Nanobody designs against adenylate cyclase from Thermincola

The target is adenylate cyclase from Thermincola, possibly a single domain of it: MRIITSNQDVYKLALYLYELLMNQGLTKAAGMLEEVIEACWATSTEALQNHGQAFAYILQNHAEQLPETVKTAVEEAVKFIDELLNK

The starting nanobody, numbered sequentially along its chain: QVQLVETGGGLVQAGGSLRLSCATSGFEFIFYKPGWYRQAPGKERELVASISILGRTKYADSVKGRFTISRDNAKNTISLEMNSLKPDDTAVYYCNIKNAYTGESENWGQGTQVTVSS

Co-folded model of the target and the binder:
């Protein structure tokens, strides 16, 4: 079953991931995600691009600290965003 | 269509309490930044309270400590608990939402009257 099939799934994942990172004490990564979540974006394209950048950072630096299902969801989100924005 | 319906207004004596509610529909509520505003006769509409996507609250100085904003993402509602009400709080109260991620225009409810008598 695919976990990420819409923009809303991306945004919901960000909220879940934020809480997970805070609970693990990864405050720098959580702070970067908080700025993305709390910002006002001019377009959904900008919102998605910035969410994707934050997700990519988290995968690059903190993948080992994510539960496997969460890691898979974040990878799917990055792929979903790339496919939506580059077509 | 986005819809906002305010309820809970009324007449109350000074020192009393009211709880306003704003029911929302037609959209994914958790990605909006809701707020409560008020407008007294002859005055401009002013922000009373707002709550962010992550639940961070902001209040006008005139209501801080007396009013509490909250959001219930499961029920798509925004609430304003108003305590220690003063005659100066008399106004029409409006809920407002703004989509944080699409640049869409703000959306307003029809308003609910709050009247505080001495």
């Amino acid at each position: 079953m695919r976990i990420i099939t819409s923009n809303q799934d991306v945004y919901k994942l960000a909220l879940y991931l934020y809480e997970l990172l805070m609970n693990q004490g990864l405050t720098k990564a959580a702070g970067m995600l908080e700025e993305v979540i709390e910002a006002c974006w001019a377009t959904s394209t900008e919102a998605l691009q910035n969410h994707g950048q934050a997700f990519a950072y988290i995968l690059q630096n903190h993948a080992e600290q994510l539960p496997e299902t969460v890691k898979t969801a974040v990878e799917e989100a990055v792929k979903f965003i790339d496919e939506l924005l580059n077509k | 269509q986005v819809q906002l319906v305010e309820t809970g207004g009324g007449l109350v004596q000074a020192g009393g309490s009211l709880r306003l509610s704003c029911a929302t529909s037609g959209f994914e509520f958790i990605f909006y930044k809701p707020g409560w505003y008020r407008q007294a006769p002859g005055k401009e509409r002013e922000l009373v309270a707002s709550i962010s996507i992550l639940g961070r609250t902001k209040y006008a100085d005139s209501v801080k400590g007396r009013f509490t904003i909250s959001r219930d993402n499961a029920k798509n509602t925004i609430s304003l608990e108003m305590n220690s009400l003063k005659p100066d709080d008399t106004a029409v109260y409006y809920c407002n939402i703004k989509n944080a991620y699409t640049g869409e225009s703000e959306n307003w409810g029809q308003g609910t009257q709050v009247t505080v008598s001495s």

Every structure and effect here comes from a computer prediction, and none has been checked by experiment.

Trial 1. We replace the nanobody's Ile53 with Pro and Gly103 with Leu. Ile53, in CDR2, rests against the target's Ile37 and hydrogen bonds through its backbone to Glu38, while Gly103, in CDR3, only grazes the target's Trp41 and Ala42. Computed binding goes down, so we keep the starting sequence as the working design. The variant has no reliable placement. Proline cannot donate a backbone hydrogen bond and leucine needs more room than glycine, so either could be responsible.

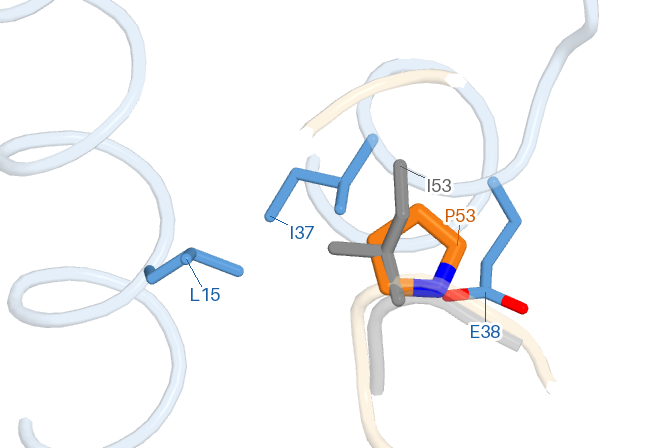
Ile53 to Pro beside the target's Leu15, Ile37 and Glu38, with the old side chain gray, the new one orange and target residues blue. In every panel, a dashed line is a polar contact in that particular model; the text goes by what most predictions agree on, which may be fewer bonds.

Trial 2. Next come Ser52 to His and Ile53 to His. Both nanobody residues hydrogen bond to the target's Glu38, and Ile53 also meets Ile37. The pair comes out far behind in the prediction and is dropped. The model cannot settle on a complex. Two adjacent rings may crowd the glutamate, though we cannot separate their effects here.

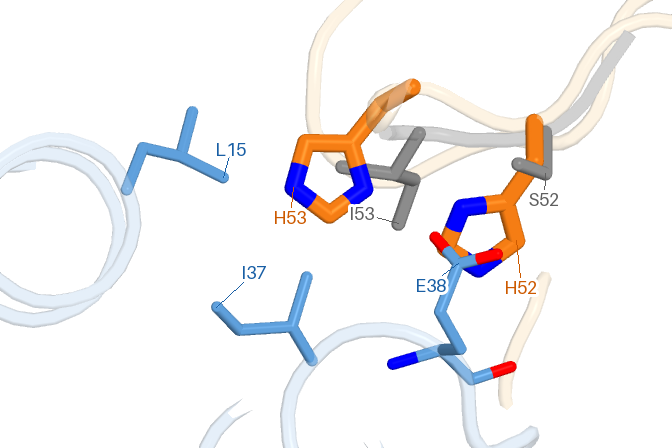
Ser52 to His and Ile53 to His, laid onto the earlier design's pose near the target's Leu15, Ile37 and Glu38.

Trial 3. We try Glu28 to Asn with Ala100 to Tyr. Glu28, in CDR1, touches the target's Gln8 and forms a salt bridge with Lys12. Ala100, in CDR3, shares a backbone hydrogen bond with the target's Trp41. Predicted affinity falls sharply, and we keep neither replacement. With no dependable structure, we can only suspect the lost charge, the added bulk or both.

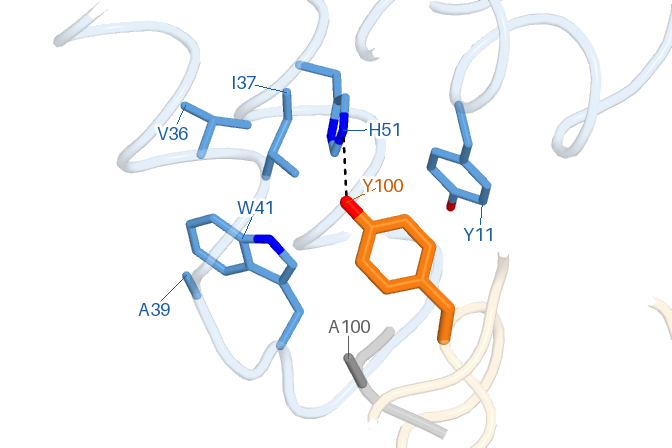
Ala100 to Tyr among target residues including Tyr11, Ile37, Trp41 and His51.

Trial 4. Now we take Arg56 to Tyr and Ala100 to Leu. Arg56, in CDR2, hydrogen bonds to the target's Tyr18 and pairs with its Glu34, and Ala100 makes the backbone link to Trp41. This variant ranks much worse and is set aside. Its position on the target is uncertain. Again a lost salt bridge arrives together with a larger residue at 100, so the blame cannot be assigned.

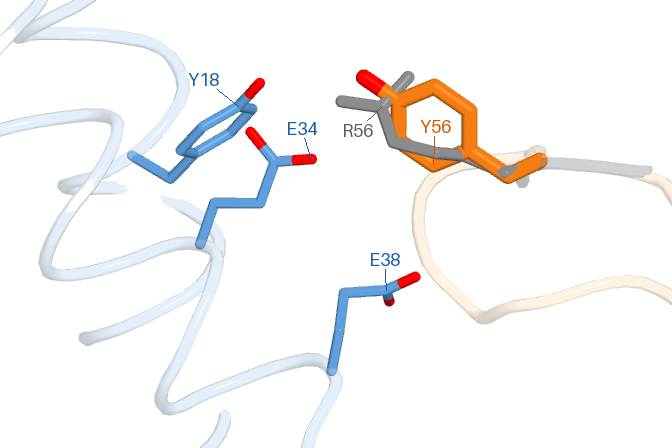
Arg56 to Tyr, laid onto the earlier design's pose beside the target's Tyr18, Glu34 and Glu38.

Trial 5. Here Ser52 to His stands alone, removing the hydroxyl that hydrogen bonds to the target's Glu38. It is predicted to be very harmful, and serine stays. No trustworthy complex emerges, so this replacement could by itself account for trial 2. Histidine can hydrogen bond too, which suggests that serine's small size and short reach matter.

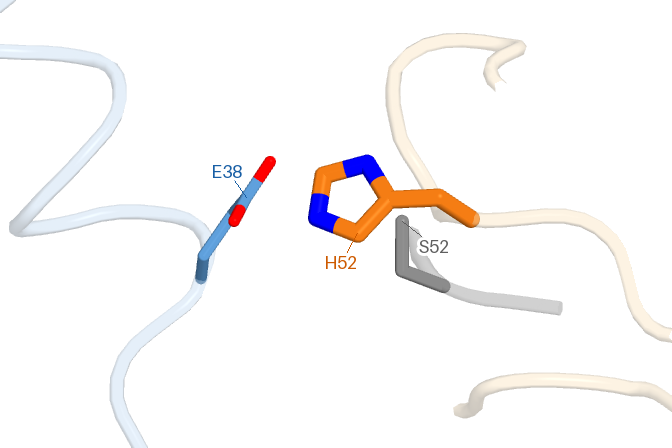
Ser52 to His next to the target's Glu38.

Trial 6. In CDR1 we make Ile30 to Met and Phe31 to Leu. Ile30 leans on the target's Lys12, and Phe31 lies against Gln8, Tyr11 and Lys12. Computed binding goes up, and both replacements enter the working design. Leu31 keeps phenylalanine's partners, while Met30 and the nanobody's Ile53 now reach the target's Leu15. Glu28 shifts its packing from Gln8 to Lys12, and CDR3 loses hydrogen bonds to the backbones of the target's Trp41 and Ile37. Better hydrophobic cover of Leu15 may outweigh those losses, but the credit belongs to the pair.

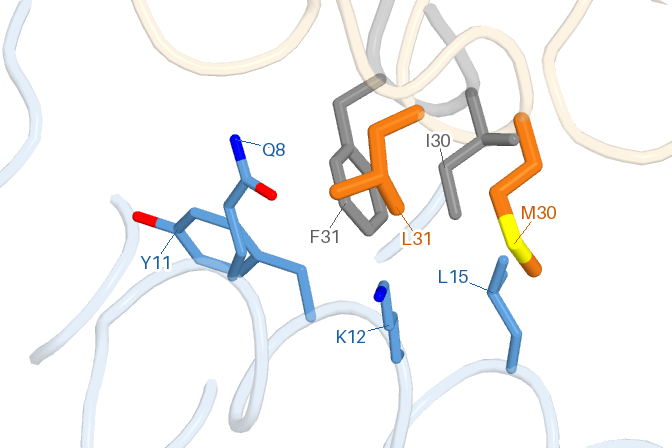
Ile30 to Met and Phe31 to Leu against the target's Gln8, Tyr11, Lys12 and Leu15.

Trial 7. Glu28 to Asp shortens the nanobody acid that lies along the target's Lys12 and forms a salt bridge with it. The replacement is predicted to be harmless but brings no clear gain, so we retain Glu28. Aspartate keeps the salt bridge without the packing, and Ala100 recovers its backbone bond to the target's Trp41. Charge appears to matter more here than length.

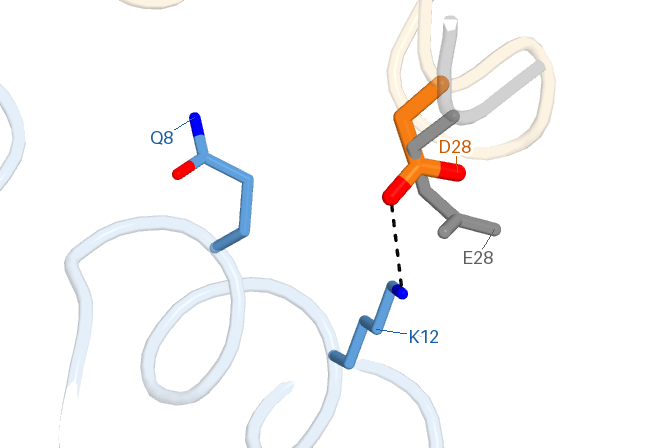
Glu28 to Asp near the target's Gln8 and Lys12.

Trial 8. We turn to Pro34 to Ala, at a CDR1 position with no steady contact with the target. Predicted affinity rises, and Ala34 joins the working design. Alanine makes no steady contact either. Elsewhere, Arg56 hydrogen bonds to the target's Tyr18 and Ala100 to the backbone of Trp41, while Lys33 loses a bond to the backbone of the target's Ala39. The effect is presumably indirect: removing proline's ring may let the neighbouring backbone settle more comfortably.

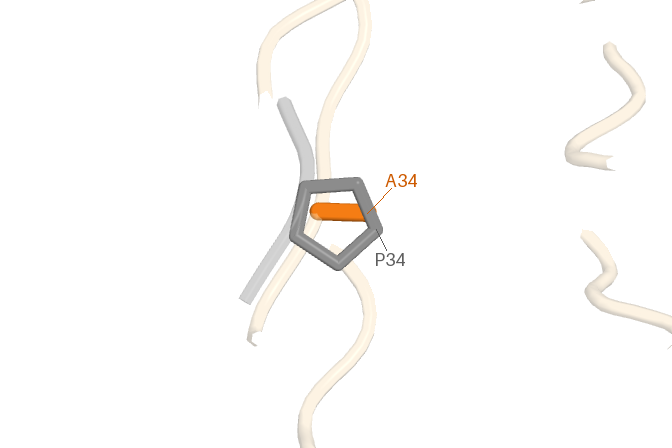
Pro34 to Ala, with no target residue near enough to be drawn.

Trial 9. We combine Arg56 to Lys with Tyr101 to Pro. Arg56 engages the target's Tyr18 and Glu34, while Tyr101, in CDR3, sits against the target's Tyr11 and shares a backbone hydrogen bond with Ser44. The combination ranks worse and is not kept. Lys56 preserves the salt bridge but not the Tyr18 bond. Pro101 still touches Tyr11, but its backbone bonds to Trp41 instead of Ser44. The nanobody also loses hydrogen bonds from Lys33 and Ile53 to Glu38 and from Ala100 to Trp41, suggesting a disturbance across the loops.

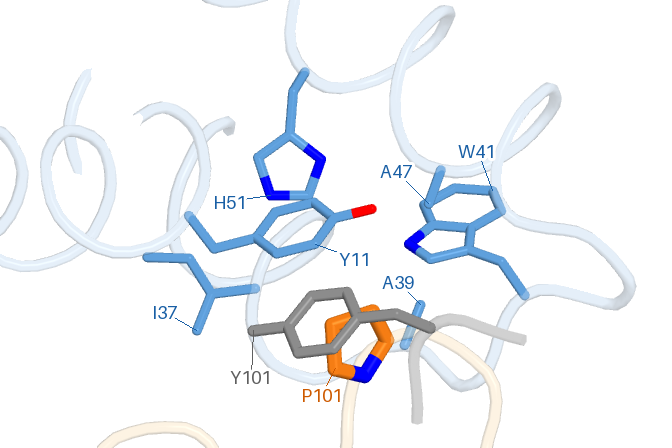
Tyr101 to Pro among target residues including Tyr11, Ile37, Trp41 and His51.

Trial 10. Arg56 to Leu puts a hydrocarbon in place of the nanobody's link to the target's Tyr18 and Glu34. Computed binding drops steeply, so arginine remains. Leu56 merely brushes the target's Glu34 and Glu38. It has no charge to offer these acids, and the lost salt bridge is the likely cost, as it may have been in trial 4.

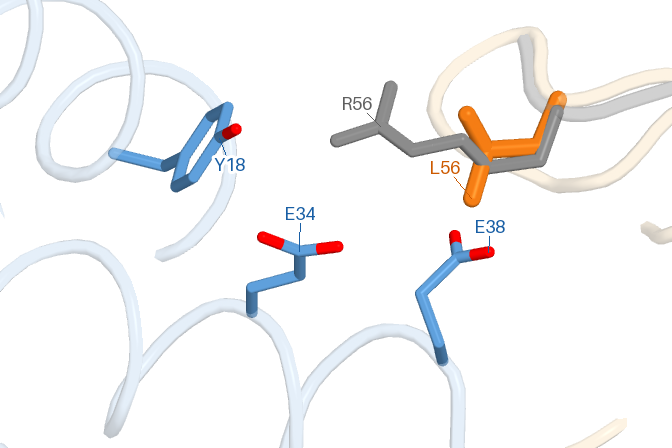
Arg56 to Leu facing the target's Tyr18, Glu34 and Glu38.

Trial 11. Back in CDR1, we try Glu28 to Met and Leu31 to Thr. Both old residues touch the target's Gln8 and Lys12, with Glu28 supplying the salt bridge and Leu31 also meeting Tyr11. The variant comes out far behind in the prediction, and we discard it. It cannot be placed with confidence. Losing the charge could explain this, as could putting a short, polar residue on a patch that accepts phenylalanine and leucine.

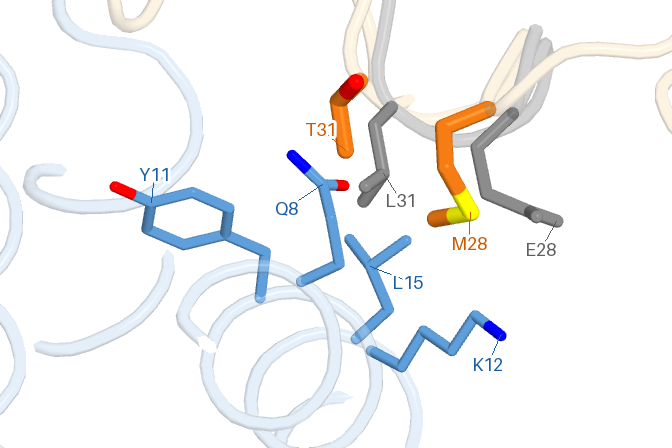
Glu28 to Met and Leu31 to Thr near the target's Gln8, Tyr11, Lys12 and Leu15.

Trial 12. We now take Tyr101 to Pro by itself, at the residue that meets the target's Tyr11 and the backbone of Ser44. Predicted affinity falls, and the working design is unchanged. Pro101 again touches Tyr11 and trades Ser44 for Trp41, and the nanobody's Thr102 gains contact with the target's Trp41 and Thr43. However, Lys33 and Ile53 lose their bonds to Glu38, and Arg56 its bond to Tyr18. Proline alone could therefore explain trial 9, leaving the effect of Lys56 uncertain.

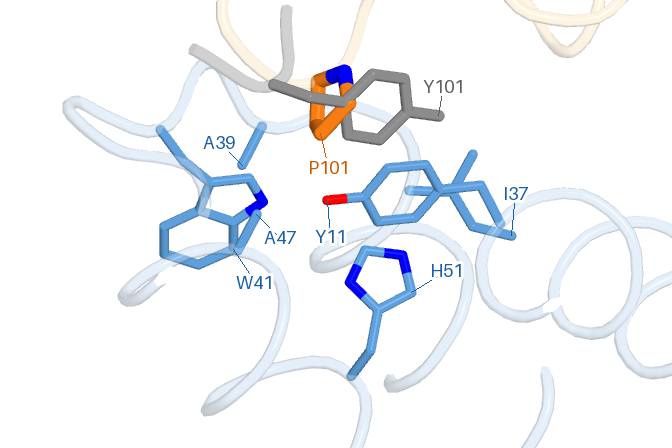
Tyr101 to Pro on its own, near the target's Tyr11, Ile37, Trp41 and His51.

Trial 13. Tyr101 to Ala trims the ring lying against the target's Tyr11 down to a methyl group. This ranks much worse, so tyrosine stays. Ala101 still touches Tyr11, but the Ser44 bond disappears, as does a backbone bond between the nanobody's Gly103 and the target's Trp41. Alanine has an ordinary backbone, so these losses suggest that the ring helps position the loop.

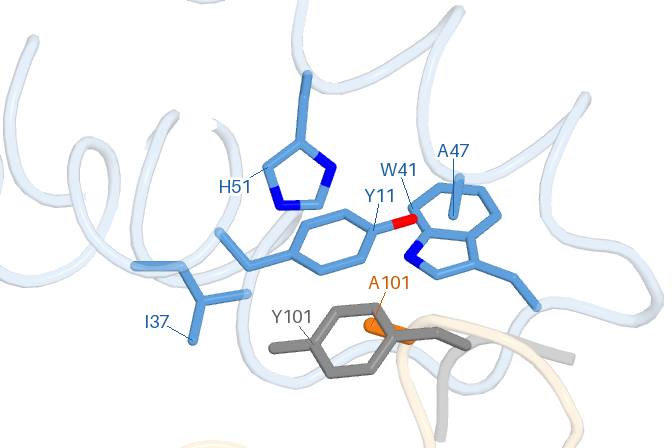
Tyr101 to Ala beside the target's Tyr11, Ile37, Trp41, Ala47 and His51.

Trial 14. Next is Ala100 to Pro. The alanine touches the target's Cys40 and shares a backbone hydrogen bond with Trp41. The replacement is predicted to be helpful, and we carry it into the working design. Pro100 keeps both interactions, and the nanobody's Gly103 gains a backbone bond to the target's Ala42. Proline is compact and can still accept a hydrogen bond at its carbonyl, so it may stiffen CDR3 in a suitable shape without the bulk of tyrosine or leucine.

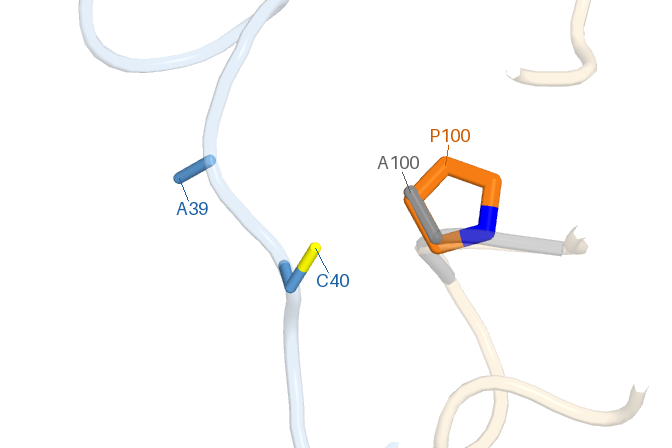
Ala100 to Pro next to the target's Ala39 and Cys40.

Trial 15. We try Tyr101 to Leu, where the tyrosine now contacts the target's Tyr11 and Trp41 and bonds to the backbone of Ser44. Computed binding goes down a long way, and we keep tyrosine. Leu101 makes only a backbone bond to Trp41. The nanobody's Leu31 comes away from the target's Lys12, and Lys33 and Pro100 from Cys40. Hydrophobicity alone seems insufficient between these aromatic residues, though the contacts do not explain why proline costs less than leucine or alanine.

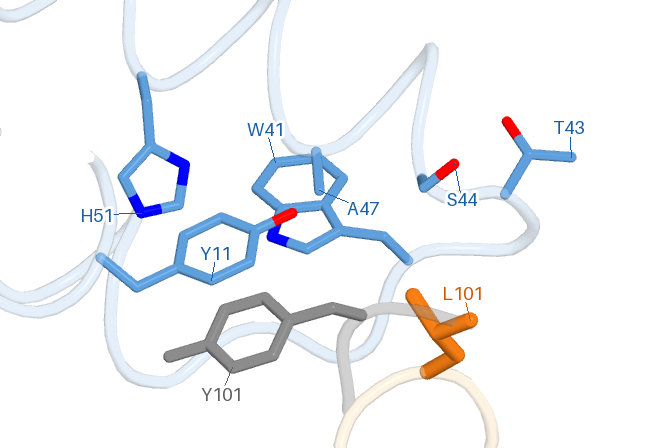
Tyr101 to Leu among target residues including Tyr11, Trp41, Ser44 and His51.

Trial 16. We make Thr102 to Ile and Gly103 to Val in CDR3. Thr102 lightly touches the target's Trp41 and Ala42, and Gly103 hydrogen bonds to both, backbone to backbone. Predicted affinity falls heavily, and neither is adopted. Ile102 has no lasting contact and Val103 only skims those residues. Tyr101 loses its Ser44 bond, Leu31 its contact with Lys12, and Lys33 its contact with Cys40. Valine may prevent the close approach glycine allows, but isoleucine could contribute too.

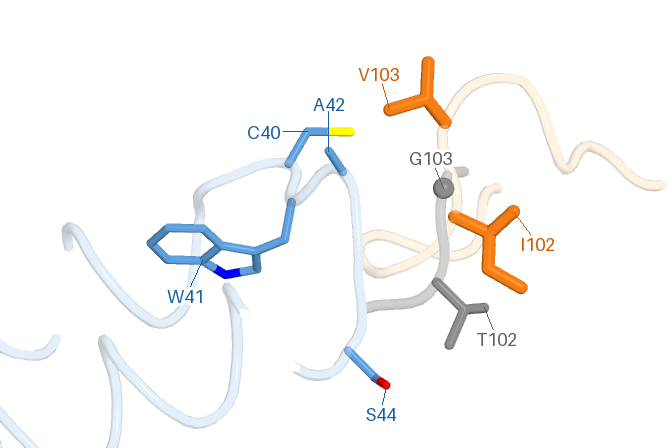
Thr102 to Ile and Gly103 to Val near the target's Cys40, Trp41, Ala42 and Ser44.

The best design overall comes from trial 14 and carries Ile30 to Met, Phe31 to Leu, Pro34 to Ala and Ala100 to Pro. It ranks far better than the start, with a confidently predicted interface: QVQLVETGGGLVQAGGSLRLSCATSGFEFMLYKAGWYRQAPGKERELVASISILGRTKYADSVKGRFTISRDNAKNTISLEMNSLKPDDTAVYYCNIKNPYTGESENWGQGTQVTVSS

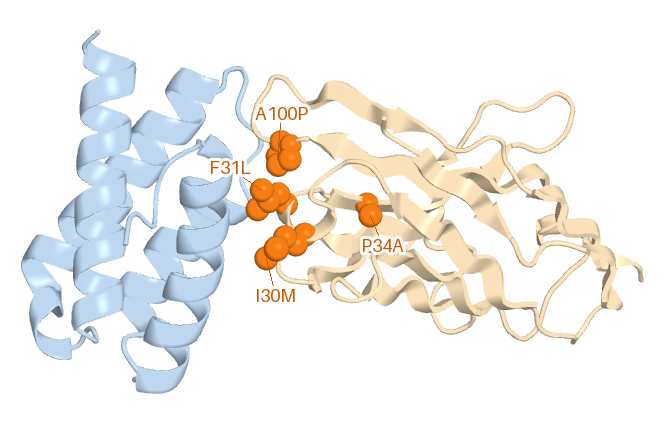
The whole final complex, with the target pale blue, the nanobody pale orange and side chains that differ from the start as orange spheres.

So what does this target want? In CDR1, the predictions favor an acid at 28, either glutamate or aspartate, opposite the target's Lys12. They favor Met30 and Leu31 together over its helical patch of Gln8, Tyr11, Lys12 and Leu15, and alanine over proline at the nanobody's position 34.

In CDR2, they favor a small hydrogen-bonding residue at 52 for the target's Glu38 and a positive charge at 56 for its Glu34. Between them, Ile53 and Leu54 cover the target's Ile37 and bond to Glu38 through their backbones. Lys33 of CDR1 holds Glu38's backbone, although neither it nor Leu54 is tested by replacement.

In CDR3, they favor compact, rigid Pro100, aromatic Tyr101 and probably Gly103, which together hydrogen bond to the backbone of the target's Trp41, Ala42 and Ser44. The predictions argue against histidine at 52, leucine at 56, and proline, alanine or leucine at 101. Less certainly, since these appear only in pairs, they discourage losing the charge at 28, threonine at 31, proline at 53 and bulky residues at 100 or 103.